Client: The target is a bacterial DNA-binding transcriptional regulator of the XRE family: MKDYSILKNNFGLHIKKIREAKGFSLLEVDRRCDLDESNISKIENGKVNIQLSTIFELAKGLGVEPKELLDFEI
The starting nanobody is: QLQLVESGGGLVQAGGSMRLSCAASGTIGDLLLGWHRQAPGKQRELVAKIFGDLEVYDDSVKGRFTISRDNTKNTVYLQMNSLKVEDTAVYYCAALDFAAGFPLYWGQGTQVTVSS

Predicted complex (target, then binder):
């Protein structure tokens, strides 16, 4: 059975890189969308599954187009 | 366990068109779906992907290829127009399910050969 945690971690790292490149704290992203700091932290660390709507909320919070979130290594 | 089966590949002359299909054994509406290709001696590369209404294309195929899907038929498509010899490759369908823990599924591939 393949270990899918690698892909989840890669996605989380990609989200973190975007956030850090913008200079945003977890709190700043929280203030800009309907995801809280804890949720964003769990996403970045590969700890949670991601719903379709969460992708769009992350893009809103990060101030990027949703398609930028999909540019991660698989 | 999602299964993906590609079809529609074959031989086509440069400048021609071809449509690939990928039939999924389950629902695809919330999946990240894509087409990748691998030419002889090269690494597998992204061609196009679709998530919801978002479409992303490799620069080499922009304006020539279109990814689409029909959720009622659990099928994803790649319409390939203005084909070039450089498009010759095995084309693979892929699906990633963010909600199910990021499982990645691949089809077996279909050969596309573009002759000059």

Consultant: All structures and binding effects here are computed, not measured, and reflect how a prediction model judges the interface.

Client: Numbering sequentially along each chain, what does L32I do in the binder's CDR1?

Consultant: It ranks far worse than the start. L32 only grazes target L70, and the variant has no reliable pose. So slight a contact doesn't explain the drop.

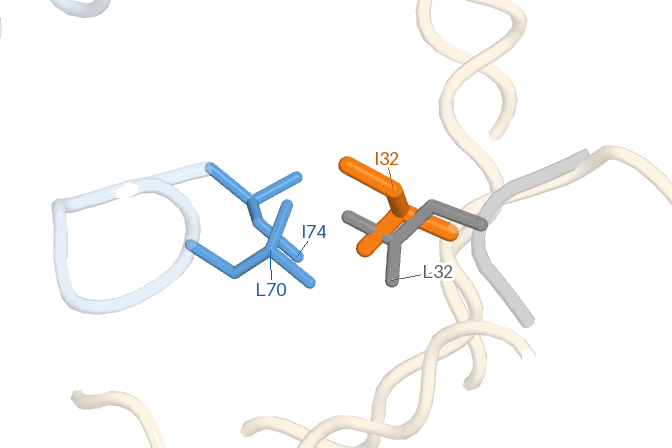
L32I near target L70 and I74, with the old side chain gray, the new one orange and target residues blue. These views use one predicted model apiece and draw its polar contacts as dashes; some don't hold up in repeat predictions, and the text doesn't count them.

Client: And P103A, in CDR3?

Consultant: The ranking hardly moves, so proline stays. Either side chain rests against target Y4, and the variant adds a hydrogen bond from the binder's L104 backbone to Y4. The proline ring seems dispensable.

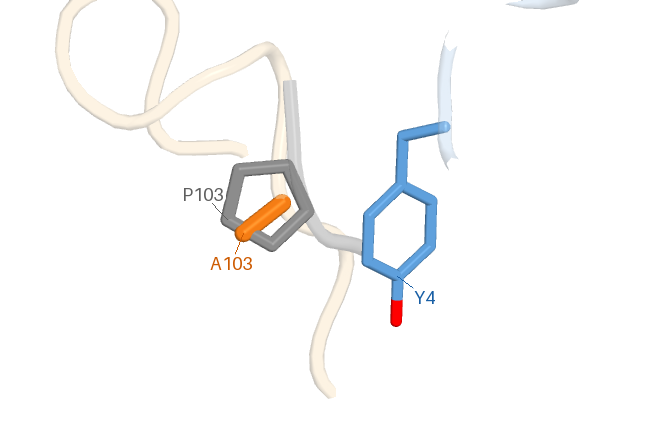
P103A beside target Y4.

Client: What about F98S+F102D, both in CDR3?

Consultant: The pair is expected to hurt badly. Both phenylalanines touch target F11 and I50, with F98 also reaching L70 and F72, and F102 reaching L7 and K8. No convincing complex remains. Small polar groups probably suit this greasy surface poorly, though neither replacement is isolated.

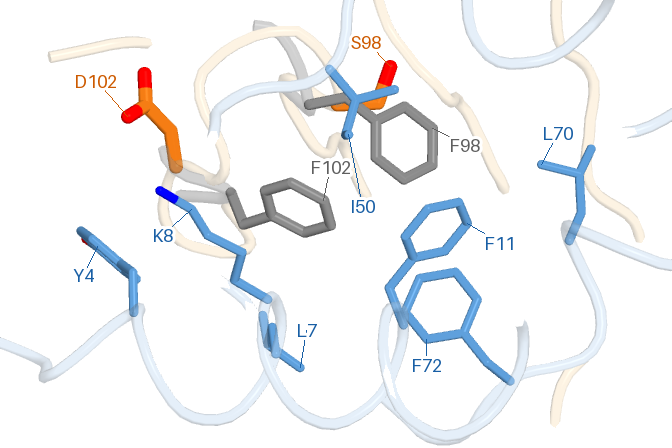
F98S+F102D laid onto the earlier pose, among target L7, F11, I50 and F72.

Client: V56I+F98Y, spanning CDR2 and CDR3?

Consultant: It ranks far worse, with no dependable placement. Binder V56 only brushes target K67, while F98 sits among hydrophobic side chains. Burying a tyrosine hydroxyl there may be costly, but the pairing leaves the blame uncertain.

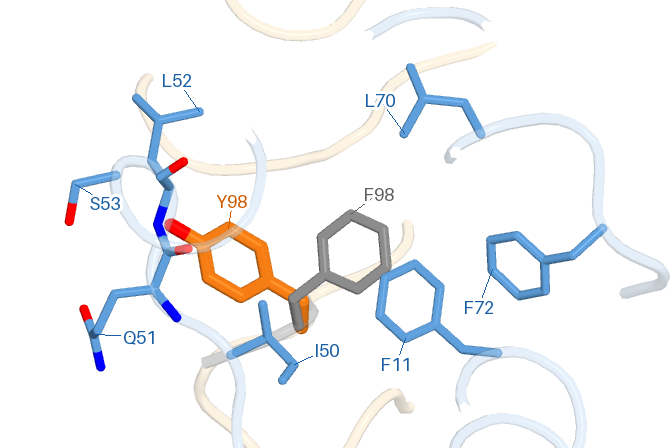
F98Y overlaid on the earlier pose, near target F11, I50, L70 and F72.

Client: How does K49L fare in CDR2?

Consultant: It ranks far worse. The lysine lies against target L70 and hydrogen-bonds to its backbone. Leucine's side chain cannot donate that bond, which may be why the model finds no firm pose.

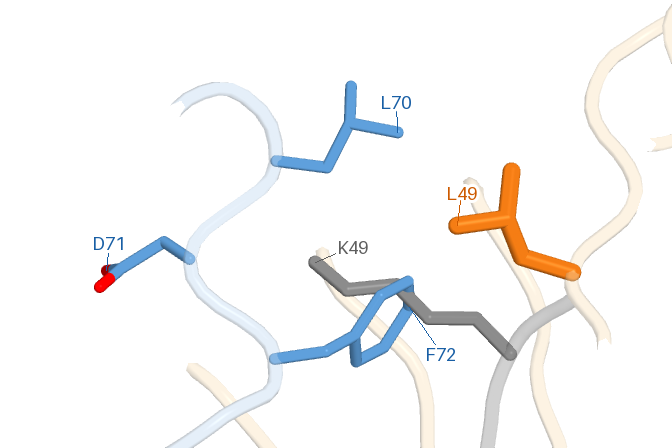
K49L with target L70, D71 and F72.

Client: What about F98M?

Consultant: It ranks far better and becomes the incumbent. Methionine keeps the backbone hydrogen bond with target I50 and packing against I50 and F72, giving up F11 and L70. Elsewhere, binder L32 gains target F72, and binder L54 and V56 gain target L70, while K49 stops packing there. A flexible, slimmer hydrophobe may let the surrounding loops settle closer.

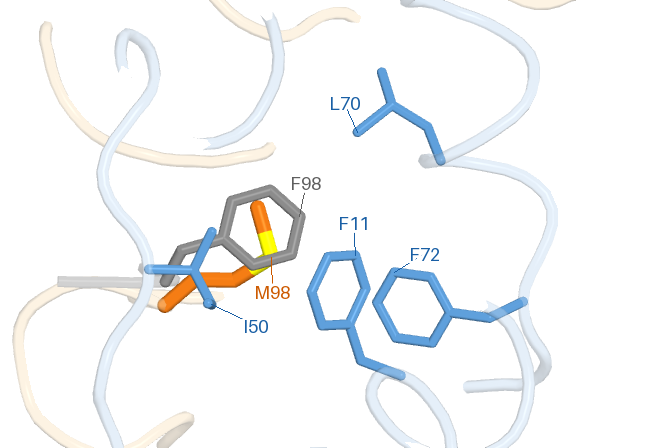
F98M among target F11, I50, L70 and F72.

Client: With M98 in place, what does F51S do in CDR2?

Consultant: It is expected to hurt greatly. F51 covers target L52, I55 and L70, all hydrophobic helix residues. Serine is probably too small and polar for that patch, and the binder's position becomes uncertain.

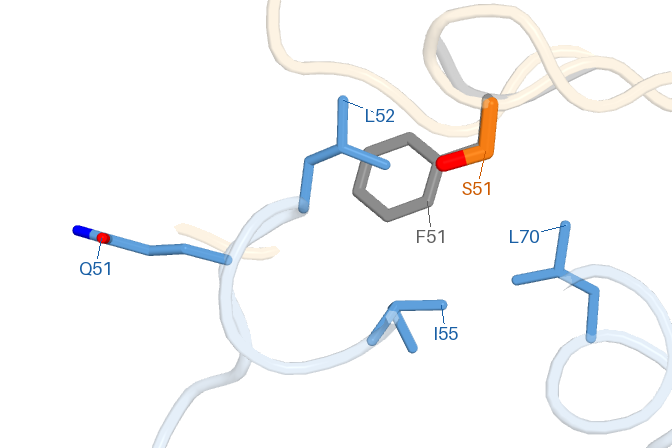
F51S on the earlier pose, facing target L52, I55 and L70.

Client: And G52A, next door?

Consultant: It is about neutral and isn't carried forward. Alanine, like glycine, scarcely reaches target L52. Binder L54 picks up target K67 without evident benefit.

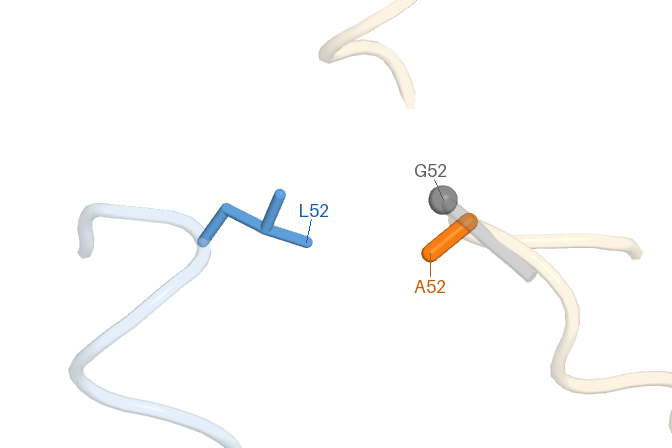
G52A near target L52.

Client: How does M98L compare?

Consultant: Leucine ranks far worse and yields no trustworthy pose. Methionine fits against target I50 and F72, and hydrophobicity alone seems insufficient there. Leucine's shorter, branched shape may not follow the same path.

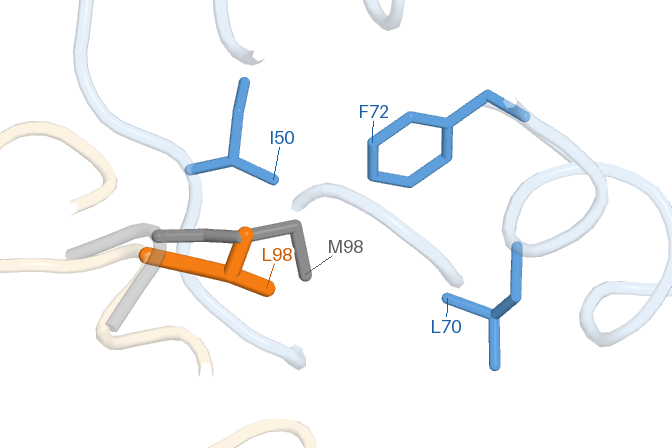
M98L set on the earlier pose, with target I50, L70 and F72.

Client: L32K+E55K, in CDR1 and CDR2?

Consultant: Together they rank far worse, leaving the complex unresolved. In the incumbent, binder L32 leans on target F72, while E55 skims target K67. One lysine could put charge against a hydrophobic ring and the other could repel K67; their effects can't be separated.

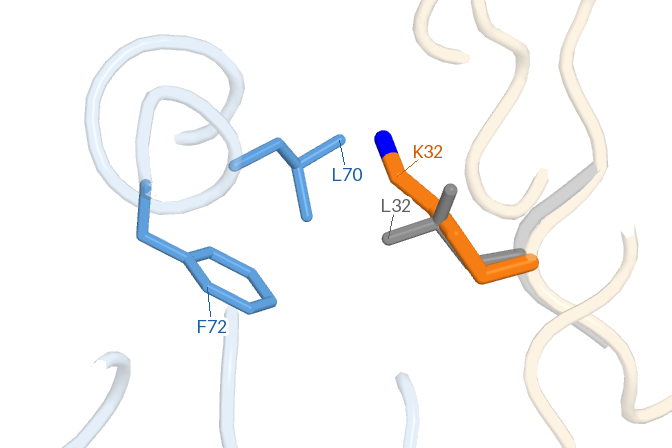
L32K on the earlier pose, beside target L70 and F72.

Client: What of K49Q+F102D?

Consultant: A large loss is predicted, without a credible pose. Glutamine may miss lysine's bond to the target L70 backbone, and aspartate brings charge where F102 meets target L7, K8, F11 and I50. Both variants containing F102D fare badly, but neither isolates it.

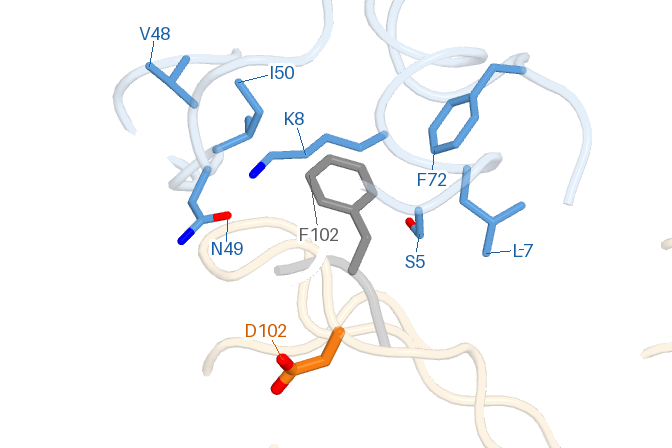
F102D overlaid on the earlier pose, near target L7, K8 and I50.

Client: And F51L?

Consultant: This is expected to help, and it joins M98 in the incumbent. Leucine keeps the contacts with target L52, I55 and L70. Binder L32 and K49 gain packing on L70, and binder L54 trades L70 for target K67. Given the serine result, the patch seems to need a hydrophobe, though not a ring.

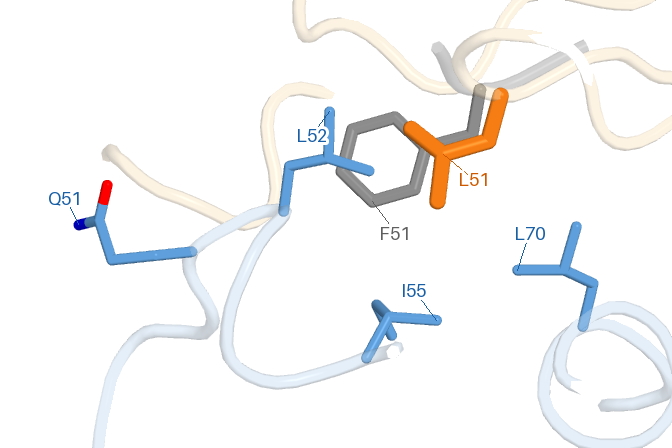
F51L against target L52, I55 and L70.

Client: What does M98Y do on that background?

Consultant: It ranks far worse. In this incumbent, methionine nestles against target F11 and I50, whereas the tyrosine variant can't be placed reliably. A rigid ring with a polar tip probably fits poorly.

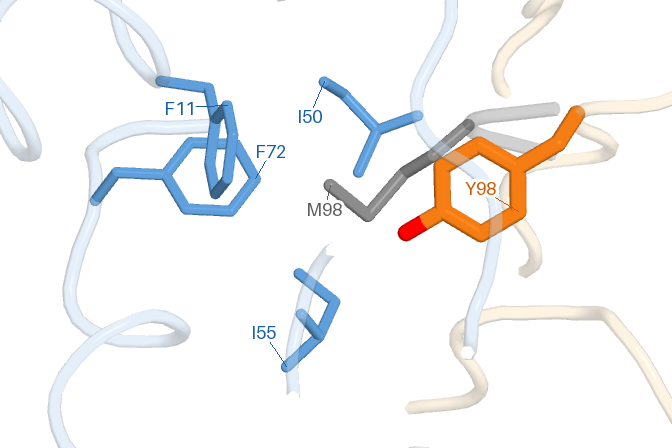
M98Y laid onto the earlier pose, among target F11, I50, I55 and F72.

Client: V56W+F102M?

Consultant: That combination is expected to hurt severely, and its pose is undetermined. Tryptophan adds bulk where valine meets target L70, while methionine removes the ring lying on target L7, K8, F11 and I50. Either could be responsible.

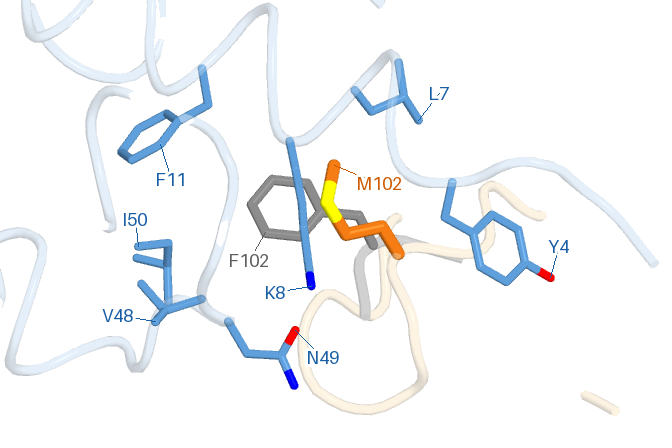
F102M on the earlier pose, with target L7, K8, F11 and I50.

Client: How about M98H?

Consultant: Histidine ranks far below the incumbent, with no clear docking arrangement. Its polar ring is presumably a poor substitute for methionine against target F11 and I50.

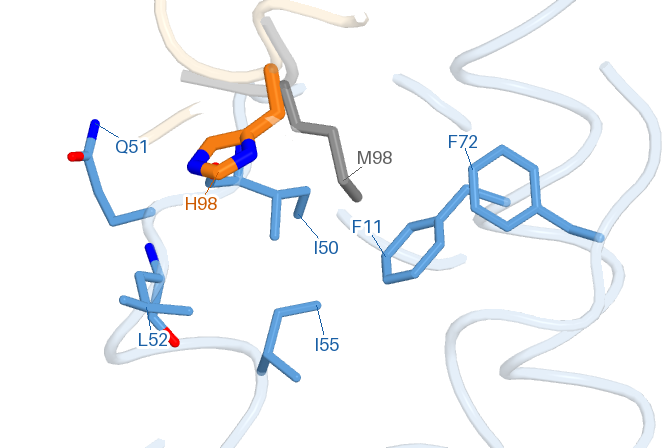
M98H set on the earlier pose, near target F11, I50 and F72.

Client: And F102Y?

Consultant: It ranks worse. Tyrosine retains the contacts with target L7, K8, F11 and I50, and binder K49 even gains a hydrogen bond to the target F72 backbone. The contacts don't explain the loss, though the hydroxyl may be costly to bury.

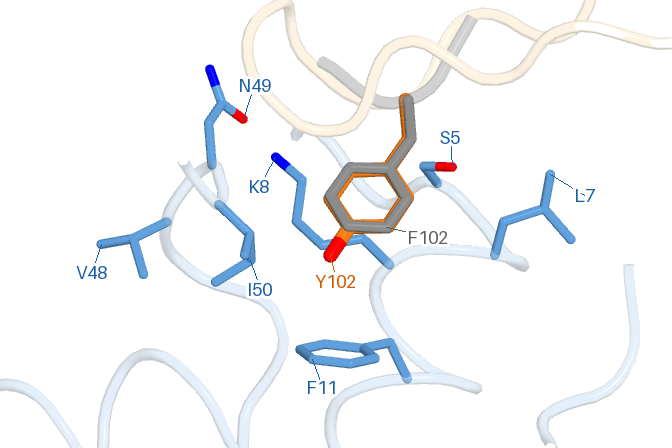
F102Y among target L7, K8, F11 and I50.

Client: How does V56K+A100L fare?

Consultant: It ranks far worse and lacks a settled pose. Lysine puts a charge where valine touches target L70, and leucine enlarges a CDR3 residue that hardly reaches target N49. Charge or crowding could be at fault.

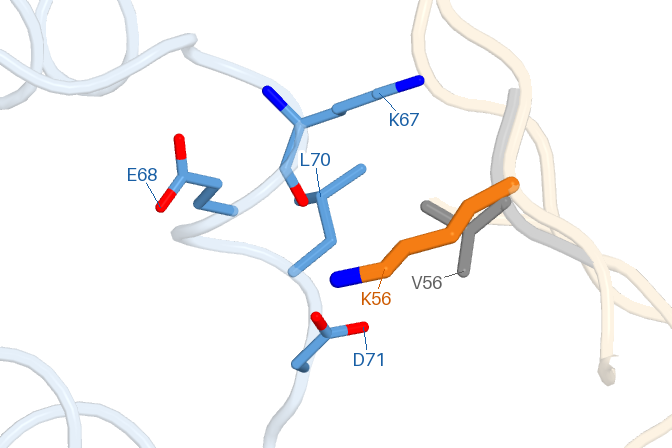
V56K on the earlier pose, near target K67, E68, L70 and D71.

Client: What about K49R+V56I?

Consultant: The pair ranks better, and both enter the incumbent. Arginine hydrogen-bonds to the backbone of target F72 as well as L70, and packs against I74 in place of L70. Isoleucine extends valine's L70 contact to target K67 and D71. Binder L96 gains target I74, while binder L51 loses target I55. Arginine's extra donors and isoleucine's added surface could both contribute, so neither gets sole credit.

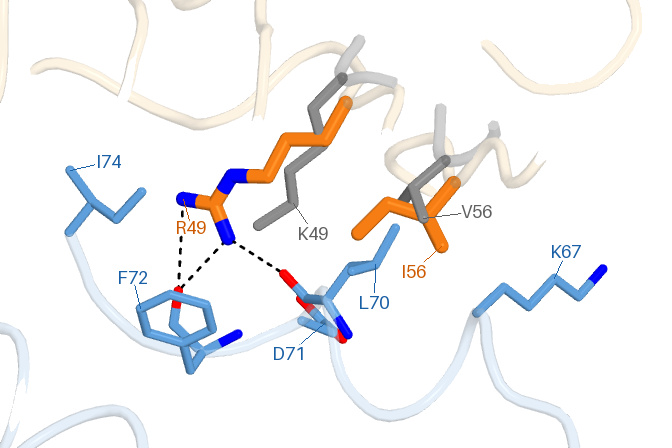
K49R+V56I with target K67, L70, D71, F72 and I74.

Client: From there, I56W?

Consultant: It is expected to hurt. Tryptophan keeps target L70 and D71 but loses K67. Binder L54 also loses K67 and L96 loses target I74, although L51 regains target I55. The large ring may nudge its neighbors out of position.

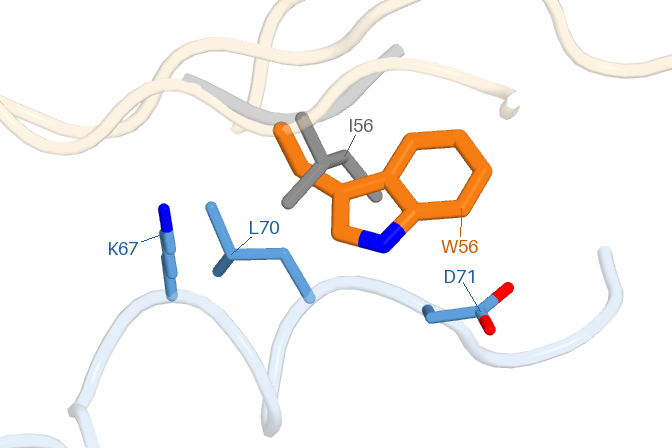
I56W beside target K67, L70 and D71.

Client: Which design ranks best overall?

Consultant: The one carrying K49R+F51L+V56I+F98M, which ranks far better than the start and has a confidently predicted interface: QLQLVESGGGLVQAGGSMRLSCAASGTIGDLLLGWHRQAPGKQRELVARILGDLEIYDDSVKGRFTISRDNTKNTVYLQMNSLKVEDTAVYYCAALDMAAGFPLYWGQGTQVTVSS

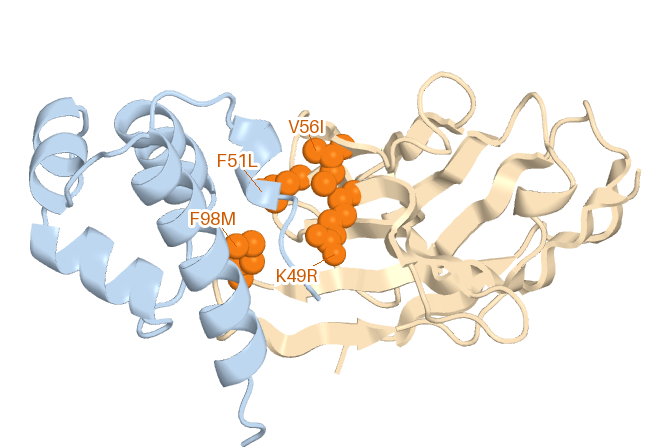
The final complex, with the target pale blue, the binder pale orange and side chains differing from the start as orange spheres.

Client: So what does this target want from a binder?

Consultant: The predictions favor well-fitted hydrophobic side chains supported by backbone hydrogen bonds. In CDR3, that means unbranched M98 against target F11, I50 and F72, and F102 against target L7, K8, F11 and I50, while the loop's backbone bonds to target N49 and I50. Around target L70, they favor leucine at binder positions 32 and 51, plus a long hydrogen-bond donor at 49 paired with a medium hydrophobe at 56, best as R49 with I56. They disfavor rings or leucine at 98, serine at 51, leucine at 49, isoleucine at 32, tyrosine at 102 and tryptophan at 56. Charges at the hydrophobic positions also look unfavorable, though that evidence comes only from paired replacements.